# Side-chain replacements in a minibinder against a bacterial HotDog domain

The target was a bacterial HotDog ACOT-type domain-containing protein, and the binder was a 67-residue miniprotein.

Target sequence: MLGFSKSNNIMKAKFPDESKTIQTDIVLPADTNSLDNLFGGELLARMDKVASIAAIKHSENVVVTASINNVSFGEPVPNGSILTIEAKVSRAFRTSMEVFIDVWKQNKTHPQKYKVNEAIYTFVAVNKEENQ

Starting binder: MDDMTLQELIDALIAEGGWRQETEDGDIALFDPDGEPVLSIDTRRIADDERIRAALREELAEVRAAQ

Predicted complex (target, then binder):
């Protein structure tokens, strides 16, 4: 009991690059507000999904979102924009992971990408030992 | 150890605590004395390393208290 097995260490990946996760999608009318821009809450939900995958890749465990920090307020994302969300674990210590998220937009007719925002989402890996 | 840089903290953990560092393309991985990967850092994504340094200070303090 005391001095439990080191199998409770749930950080499996060594380097941040192993967690890199990228999602690209198009903003559709159903996800926009009355000004024809992506809802802020929808953007945050998409960011959480991509970041949680990065955390799962790094820990190889189930994760829960513990906090959302350092969200920069970025440019509006119009309907029809191509939205790219890139997430990567930037710091991990034992059960805790910080995931850095970059969000970019581009006009569907132009190749230039514009930064929308960035954020740090914190995840905690869930220990699955007792019920296995 | 309040003023130690990130690298000074890592070096101390290696020298005093038996930790090991690997680096790859701007990324740092730290392993405890048992060889478990316990810290991963993307140095290109951190403009502010205060939270990392605080965590490493706690680890170093535990190493020194065990001596």
């Amino acid at each position: 009991m005391l001095g439990f097995s080191k199998s409770n260490n749930i950080m499996k990946a060594k380097f941040p690059d192993e967690s890199k996760t990228i999602q690209t999608d198009i903003v559709l009318p159903a996800d926009t507000n009355s000004l024809d821009n992506l809802f802020g809450g929808e953007l945050l939900a998409r960011m959480d999904k991509v970041a949680s995958i990065a955390a799962i890749k790094h820990s190889e465990n189930v994760v829960v979102t513990a906090s959302i920090n350092n969200v920069s307020f970025g440019e509006p994302v119009p309907n029809g924009s191509i939205l790219t969300i890139e997430a990567k674990v930037s710091r991990a210590f034992r059960t805790s992971m910080e995931v850095f998220i970059d969000v970019w937009k581009q006009n569907k007719t132009h190749p230039q990408k514009y930064k929308v925002n960035e954020a740090i989402y914190t995840f905690v890996a869930v220990n699955k030992e007792e019920n296995q | 150890m309040d003023d130690m840089t990130l690298q000074e903290l890592i070096d101390a953990l290696i020298a005093e605590g038996g930790w090991r560092q690997e680096t790859e393309d701007g990324d740092i991985a730290l392993f405890d004395p048992d060889g478990e990967p316990v810290l991963s850092i993307d140095t290109r994504r951190i403009a502010d390393d205060e939270r990392i340094r605080a965590a490493l200070r706690e680890e170093l303090a535990e190493v020194r208290a065990a001596q």

The target site comprised a stretch from Met11 to Asp17, helical His58, strand residues Lys88 and Ser90 to Ala92, the loop residues Phe93 and Arg94, and Glu98, Phe100 and Asp102 on another strand.

All structures and binding changes were computed, and none was checked by measurement. Each variant was made from, and compared with, the best design so far, called the working design. Initially this was the starting binder, which had no reliable pose on the target. Replaced residues always belong to the binder.

## Threonine 23 to valine, phenylalanine 31 to serine, aspartate 42 to glycine

This variant was predicted to be deleterious. Each of the binder's three strands was altered, and glycine generally destabilizes strands, but no dependable pose was available to explain the result.

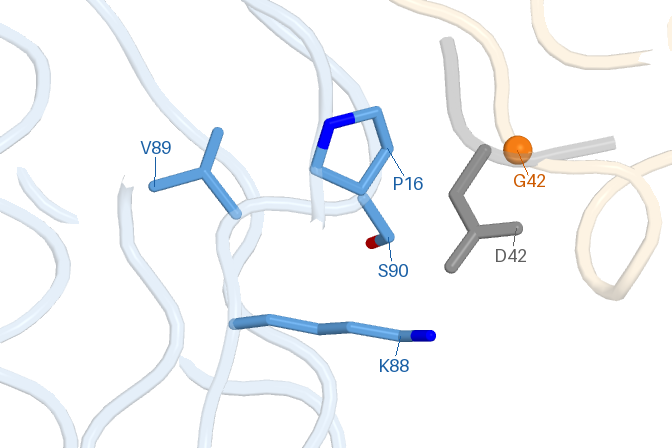
Aspartate 42 to glycine near target Pro16, Lys88 and Ser90, with the old side chain gray, the new one orange and target residues blue. Dashes in these pictures mark polar contacts in a single prediction; the text goes by what most predictions agree on, which may be fewer bonds.

## Glutamate 22 to glycine, isoleucine 52 to arginine

The predicted effect was negative. The first strand lost a side chain and the second helix gained a charge, with the binder's placement still uncertain.

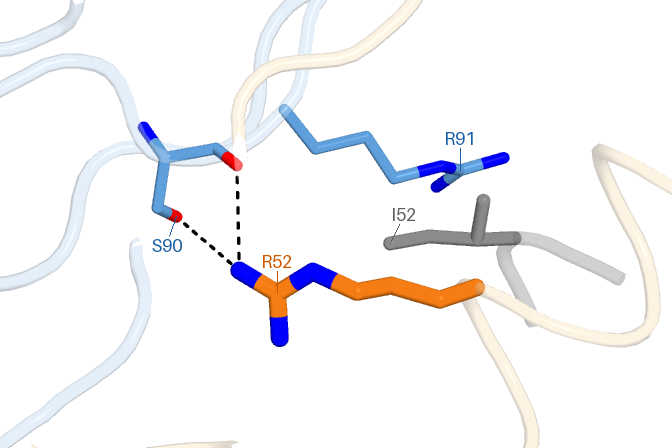
Isoleucine 52 to arginine, with target Ser90 and Arg91.

## Arginine 45 to phenylalanine, aspartate 48 to tryptophan

These replacements were predicted to be harmful. Exchanging two charged loop residues for aromatics produced no convincing complex.

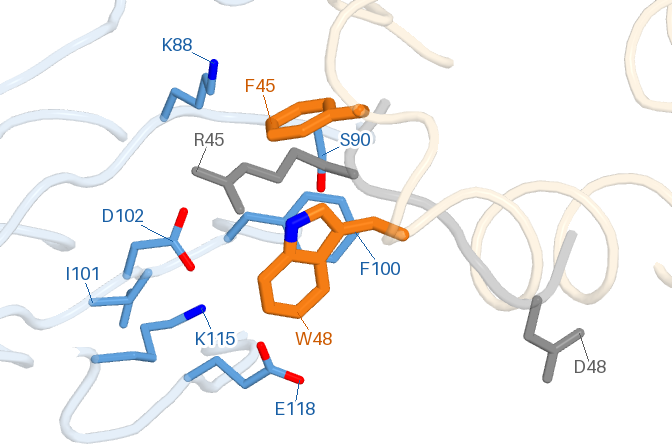
Arginine 45 to phenylalanine and aspartate 48 to tryptophan, with target Ser90, Phe100 and Asp102.

## Aspartate 27 to glutamate, valine 38 to leucine

The pair was predicted to be neutral and was not kept. Both strand residues grew by one carbon, and the pose stayed unresolved.

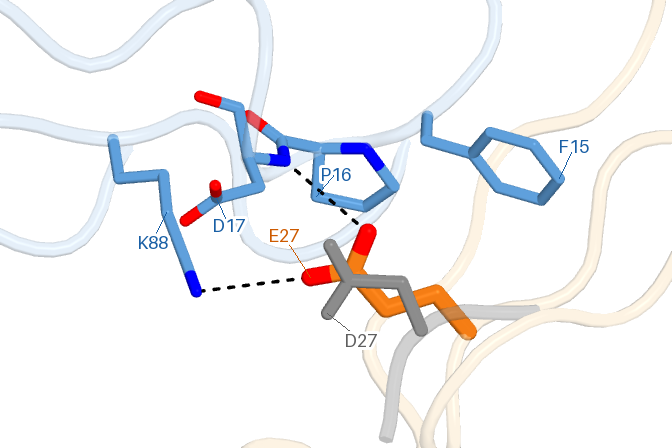
Aspartate 27 to glutamate, with target Pro16, Asp17 and Lys88.

## Glutamate 24 to tyrosine, arginine 45 to tryptophan

Together these were predicted to be damaging. Aromatics again displaced charges, in the first strand and a loop, leaving no trustworthy contacts to interpret.

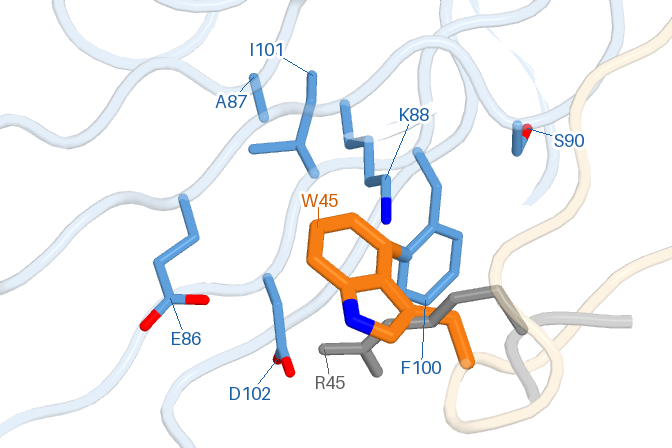
Arginine 45 to tryptophan, with target Lys88, Phe100 and Asp102.

## Arginine 44 to asparagine, arginine 45 to tyrosine

The predicted effect was negative, and the binder remained unplaced. Every aromatic tried at loop position 45 had now accompanied a setback, though always alongside another replacement.

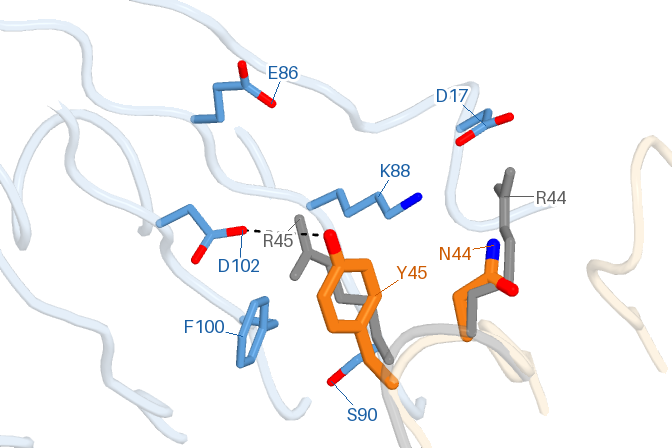
Arginine 44 to asparagine and arginine 45 to tyrosine, with target Lys88, Phe100 and Asp102.

## Aspartate 3 to asparagine, aspartate 27 to glutamate

This variant was predicted to be beneficial and became the working design. A credible pose appeared, in which Asn3 made no lasting target contact. Glu27, on the second strand, lay against target Pro16 and Asp17, hydrogen-bonded to the Asp17 backbone and formed a salt bridge with target Lys88.

Glutamate's extra reach may have offset the nearby like charge of Asp17. However, the same replacement had brought no gain alongside leucine at position 38, so either that leucine had masked a benefit or Asn3 mattered indirectly.

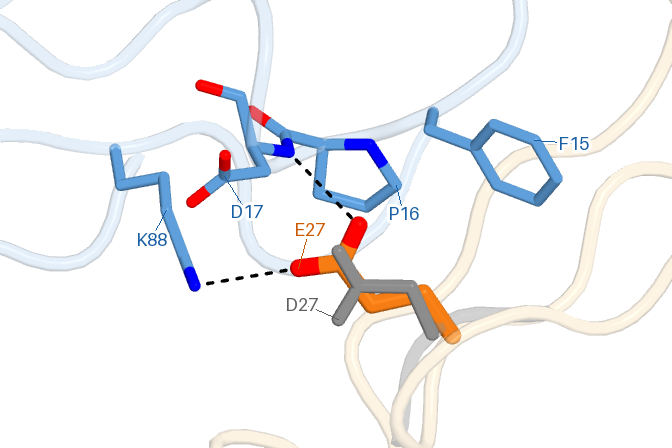
Aspartate 27 to glutamate, with target Phe15, Pro16, Asp17 and Lys88.

## Threonine 23 to isoleucine, leucine 39 to tryptophan

The combination was predicted to be harmful, and the pose became unreliable. Thr23 had only grazed target Phe15, while Leu39, on the third strand, had rested against target Phe93. Tryptophan may have been too bulky there.

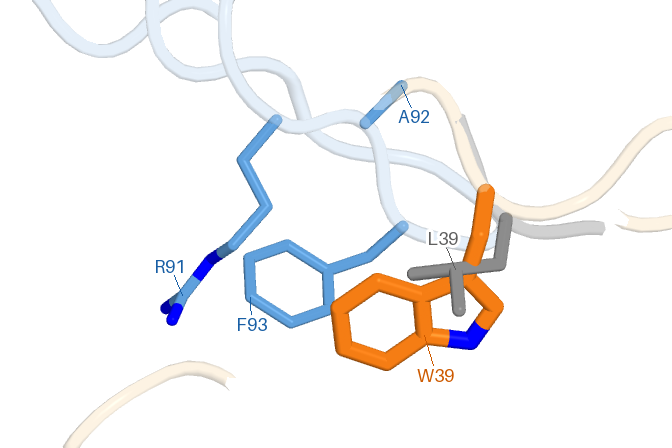
Leucine 39 to tryptophan, with target Arg91, Ala92 and Phe93.

## Glutamate 27 to aspartate, leucine 39 to isoleucine, serine 40 to tyrosine

These were predicted to be strongly deleterious, and no clear pose survived. They shortened the acid that had reached target Lys88 and reshaped the side chain against target Phe93.

Ser40, on the third strand, had touched target Pro16 and hydrogen-bonded to target His58 and the Lys14 backbone, while its own backbone paired with target Ala92. Such an enclosed position probably had little room for tyrosine.

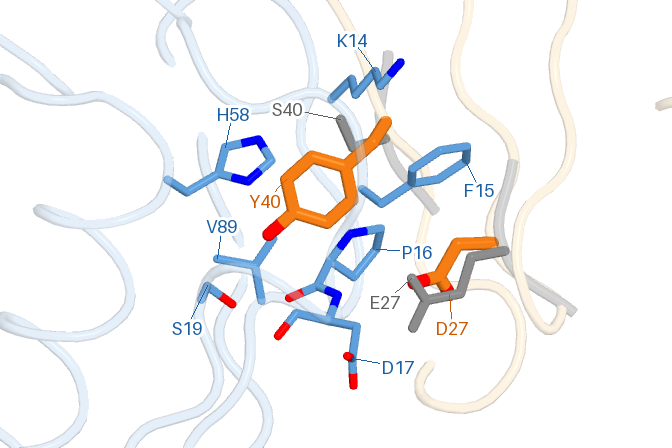
Serine 40 to tyrosine and glutamate 27 to aspartate, laid onto the earlier pose, with target Lys14, Pro16, Asp17 and His58.

## Valine 38 to isoleucine, aspartate 42 to threonine

The predicted effect was sharply negative, with no dependable placement. Both third-strand residues had made backbone hydrogen bonds, Val38 to target Arg94 and Asp42 to target Ser90. Val38 had also contacted target Phe93, and Asp42 had formed a salt bridge with target Lys88. Both new residues suit strands, so the missing charge or extra bulk seemed likelier causes.

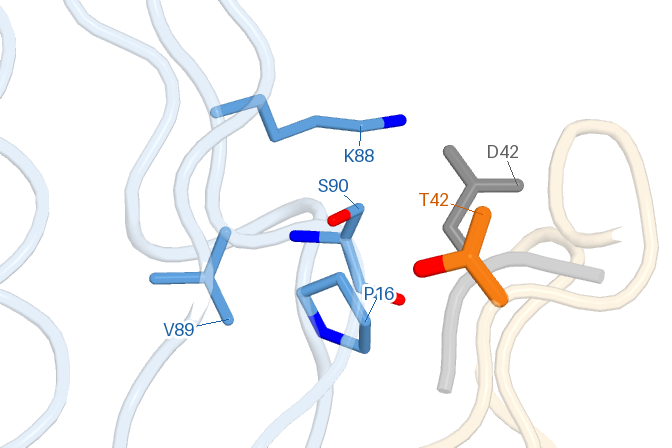
Aspartate 42 to threonine, laid onto the earlier pose, with target Pro16, Lys88 and Ser90.

## Glutamine 21 to glutamate, phenylalanine 31 to glutamate, isoleucine 41 to valine

This trio was predicted to be highly advantageous and was carried forward. Position 21 had no stable target contact before or after. Phe31, on the second strand, had leaned on target Lys14, whereas Glu31 only brushed target Met11, Lys12 and Ala13. On the third strand, Val41 settled against target Arg91, which Ile41 had scarcely reached.

Elsewhere, binder Glu22 gained packing on target Ala13 and Phe15, and binder Arg45 on target Ser90, while binder Leu39 loosened from target Phe93. Smaller side chains may have let the binder sit closer, and added acids may have suited the largely basic site, but no replacement could be credited alone.

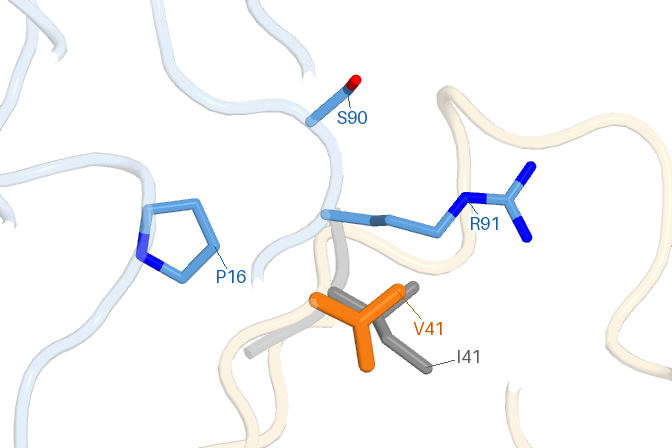
Isoleucine 41 to valine, with target Pro16, Ser90 and Arg91.

## Arginine 20 to glutamine, arginine 51 to histidine, isoleucine 52 to leucine

The variant was predicted to be severely damaging. Gln20 lost the faint contact Arg20 had made with target Met11. In the second helix, Arg51 had formed a salt bridge with target Glu98 despite lying near positive target Arg91, whereas His51 merely skimmed Arg91. Leu52 packed on target Phe93 instead of Arg91.

Binder Pro37 and Arg45 also lost packing on target Lys14 and Ser90, respectively, although binder Ser40 gained a hydrogen bond to target His58. Losing the salt bridge with little in return may have contributed.

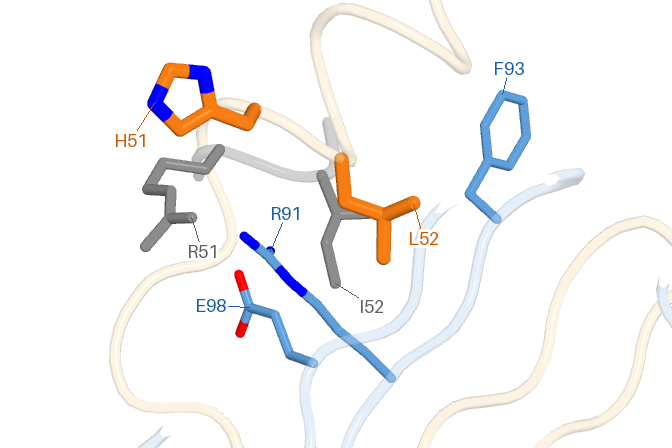
Arginine 51 to histidine and isoleucine 52 to leucine, with target Arg91, Phe93 and Glu98.

## Leucine 39 to lysine, valine 41 to alanine, isoleucine 46 to leucine

These replacements were predicted to be very harmful, leaving the pose undefined. Leu39 had lightly touched target Ala92 and Phe93, Val41 had packed on target Arg91, and the loop residue Ile46 on target Ser90 and Arg91. Disturbing this nonpolar cluster while adding positive charge plausibly unsettled the interface or the binder's fold.

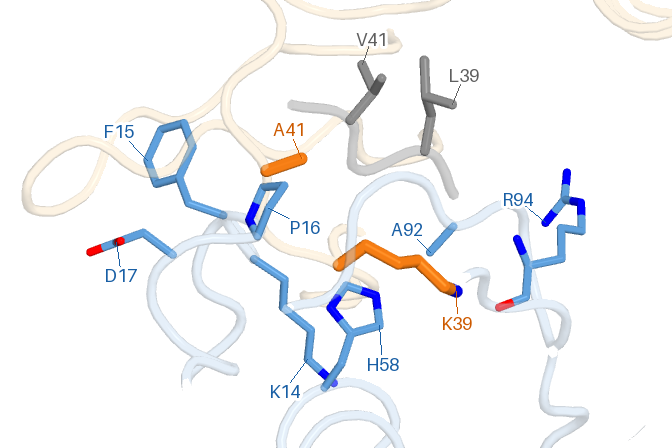
Leucine 39 to lysine and valine 41 to alanine, laid onto the earlier pose, with target Lys14, Ala92 and Arg94.

## Glycine 35 to methionine, aspartate 42 to isoleucine, glutamate 59 to tryptophan

A large negative effect was predicted, and the binder could no longer be placed reliably. Gly35, in a loop, had just reached target Met11. Asp42 had formed a salt bridge with target Lys88, and helical Glu59 with target Arg94, while also lying against target Phe93. Neither hydrophobic substitute could pair with those charges, a likely part of the cost.

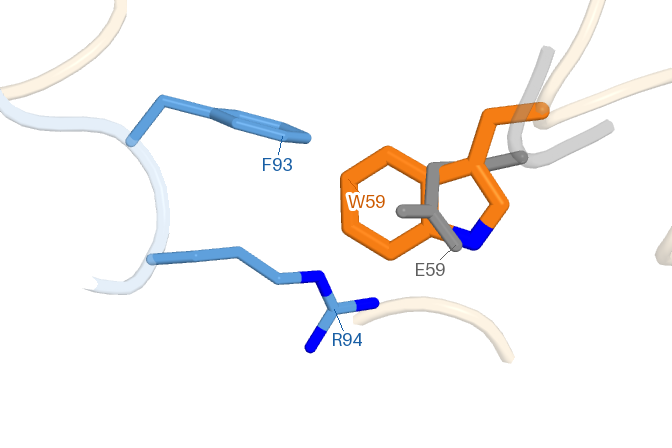
Glutamate 59 to tryptophan, laid onto the earlier pose, with target Phe93 and Arg94.

## Arginine 51 to threonine, isoleucine 52 to threonine

The pair was predicted to be helpful and joined the working design. Thr51 gave up the salt bridge to target Glu98, but removed the like charge beside target Arg91 and packed against Arg91 and Phe93. Thr52 hydrogen-bonded to Arg91, where isoleucine had only packed.

Binder Asp49 gained a salt bridge with Arg91, and target Phe93 regained binder Leu39 while losing binder Val38 and Glu59. The Glu98 bridge thus appeared dispensable when Arg91 was well engaged, which the histidine and leucine pair had not achieved.

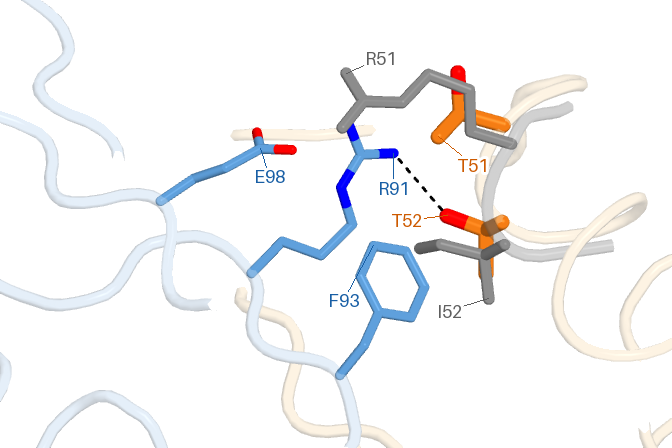
Arginine 51 to threonine and isoleucine 52 to threonine, with target Arg91, Phe93 and Glu98.

## Glutamine 7 to glutamate, threonine 23 to asparagine

This variant was predicted to be deleterious. Position 7, in the first helix, had no persistent target contact either way. Asn23 pressed on target Phe15 more than threonine had, and binder Glu21 joined it. However, binder Glu22 and Glu24 lost their packing on Phe15, Glu22 also left target Ala13, and binder Asp25 approached the like-charged target Asp17. The first strand had apparently shifted unfavorably.

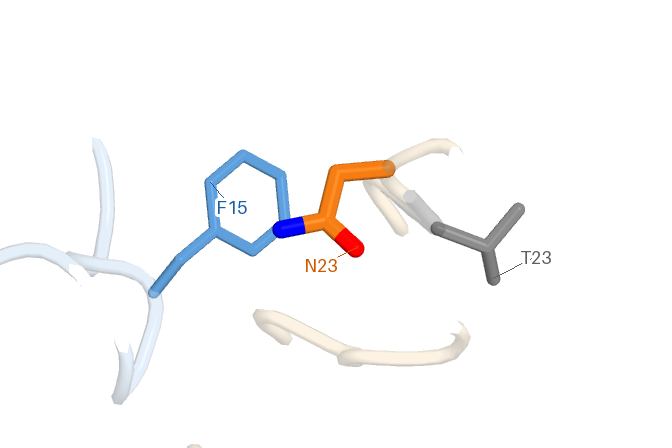
Threonine 23 to asparagine, with the old binder laid onto the new pose beside target Phe15.

## Arginine 20 to phenylalanine, glutamate 22 to tyrosine, arginine 45 to glutamate

The predicted effect was strongly negative, and confidence in the pose vanished. On the first strand, Arg20 had marginally contacted target Met11, and Glu22 had lain against target Ala13 and Phe15. Arg45 had packed on target Ser90 and Phe100 and formed a salt bridge with target Asp102. Glutamate would probably repel Asp102, although the new aromatics may have shared the blame.

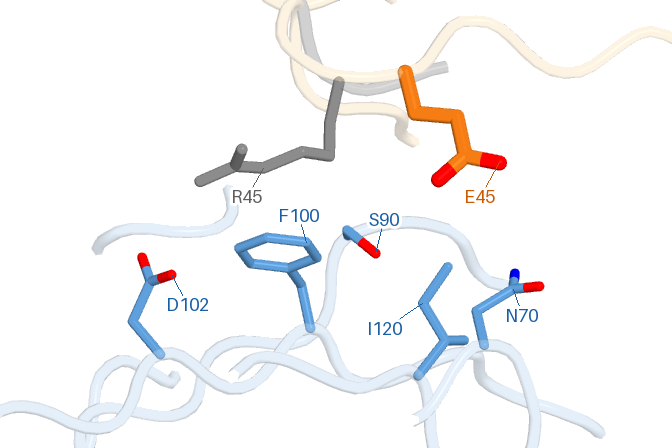
Arginine 45 to glutamate, with target Ser90, Phe100 and Asp102.

## What this target wants from a binder

The best design carried Asn3, Glu21, Glu27, Glu31, Val41, Thr51 and Thr52. It had a confidently modelled interface and was predicted to be far better than the start.

Final binder: MDNMTLQELIDALIAEGGWREETEDGEIALEDPDGEPVLSVDTRRIADDETTRAALREELAEVRAAQ

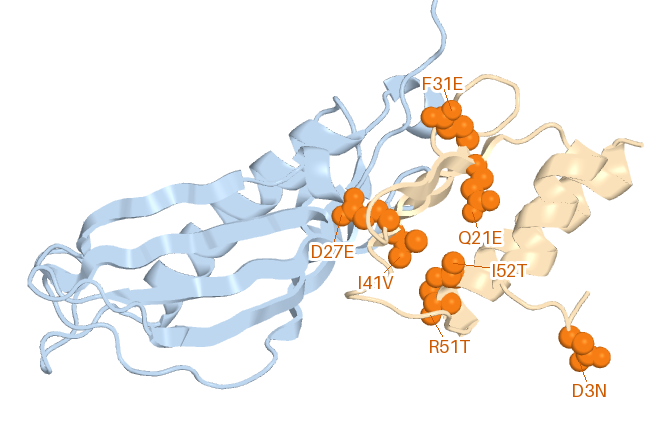
The final complex, with the target pale blue, the binder pale orange and side chains that differ from the start as orange spheres.

The predictions favored a binder strand pairing with the target's backbone, Ser40 to target Ala92 and Asp42 to target Ser90, with a small polar side chain at 40. Moderately sized nonpolar residues, Leu39, Val41 and Ile46, covered target Ser90, Arg91 and Phe93, helped by compact threonines at 51 and 52. Binder Glu22, Glu24 and Ala29 lay against target Phe15, and binder Glu31 hydrogen-bonded to the target's Ala13 backbone.

They also favored locally matched charges: binder Glu27 and Asp42 for target Lys88, binder Asp49 for target Arg91, binder Asp32 and Glu59 for target Arg94, and binder Arg45 for target Asp102.

The predictions argued against bulky aromatics at binder positions 39, 40, 45 and 59, removing the acid at 42, and reversing the charge at 45. Since every variant combined replacements, these preferences remained inferences for any single position.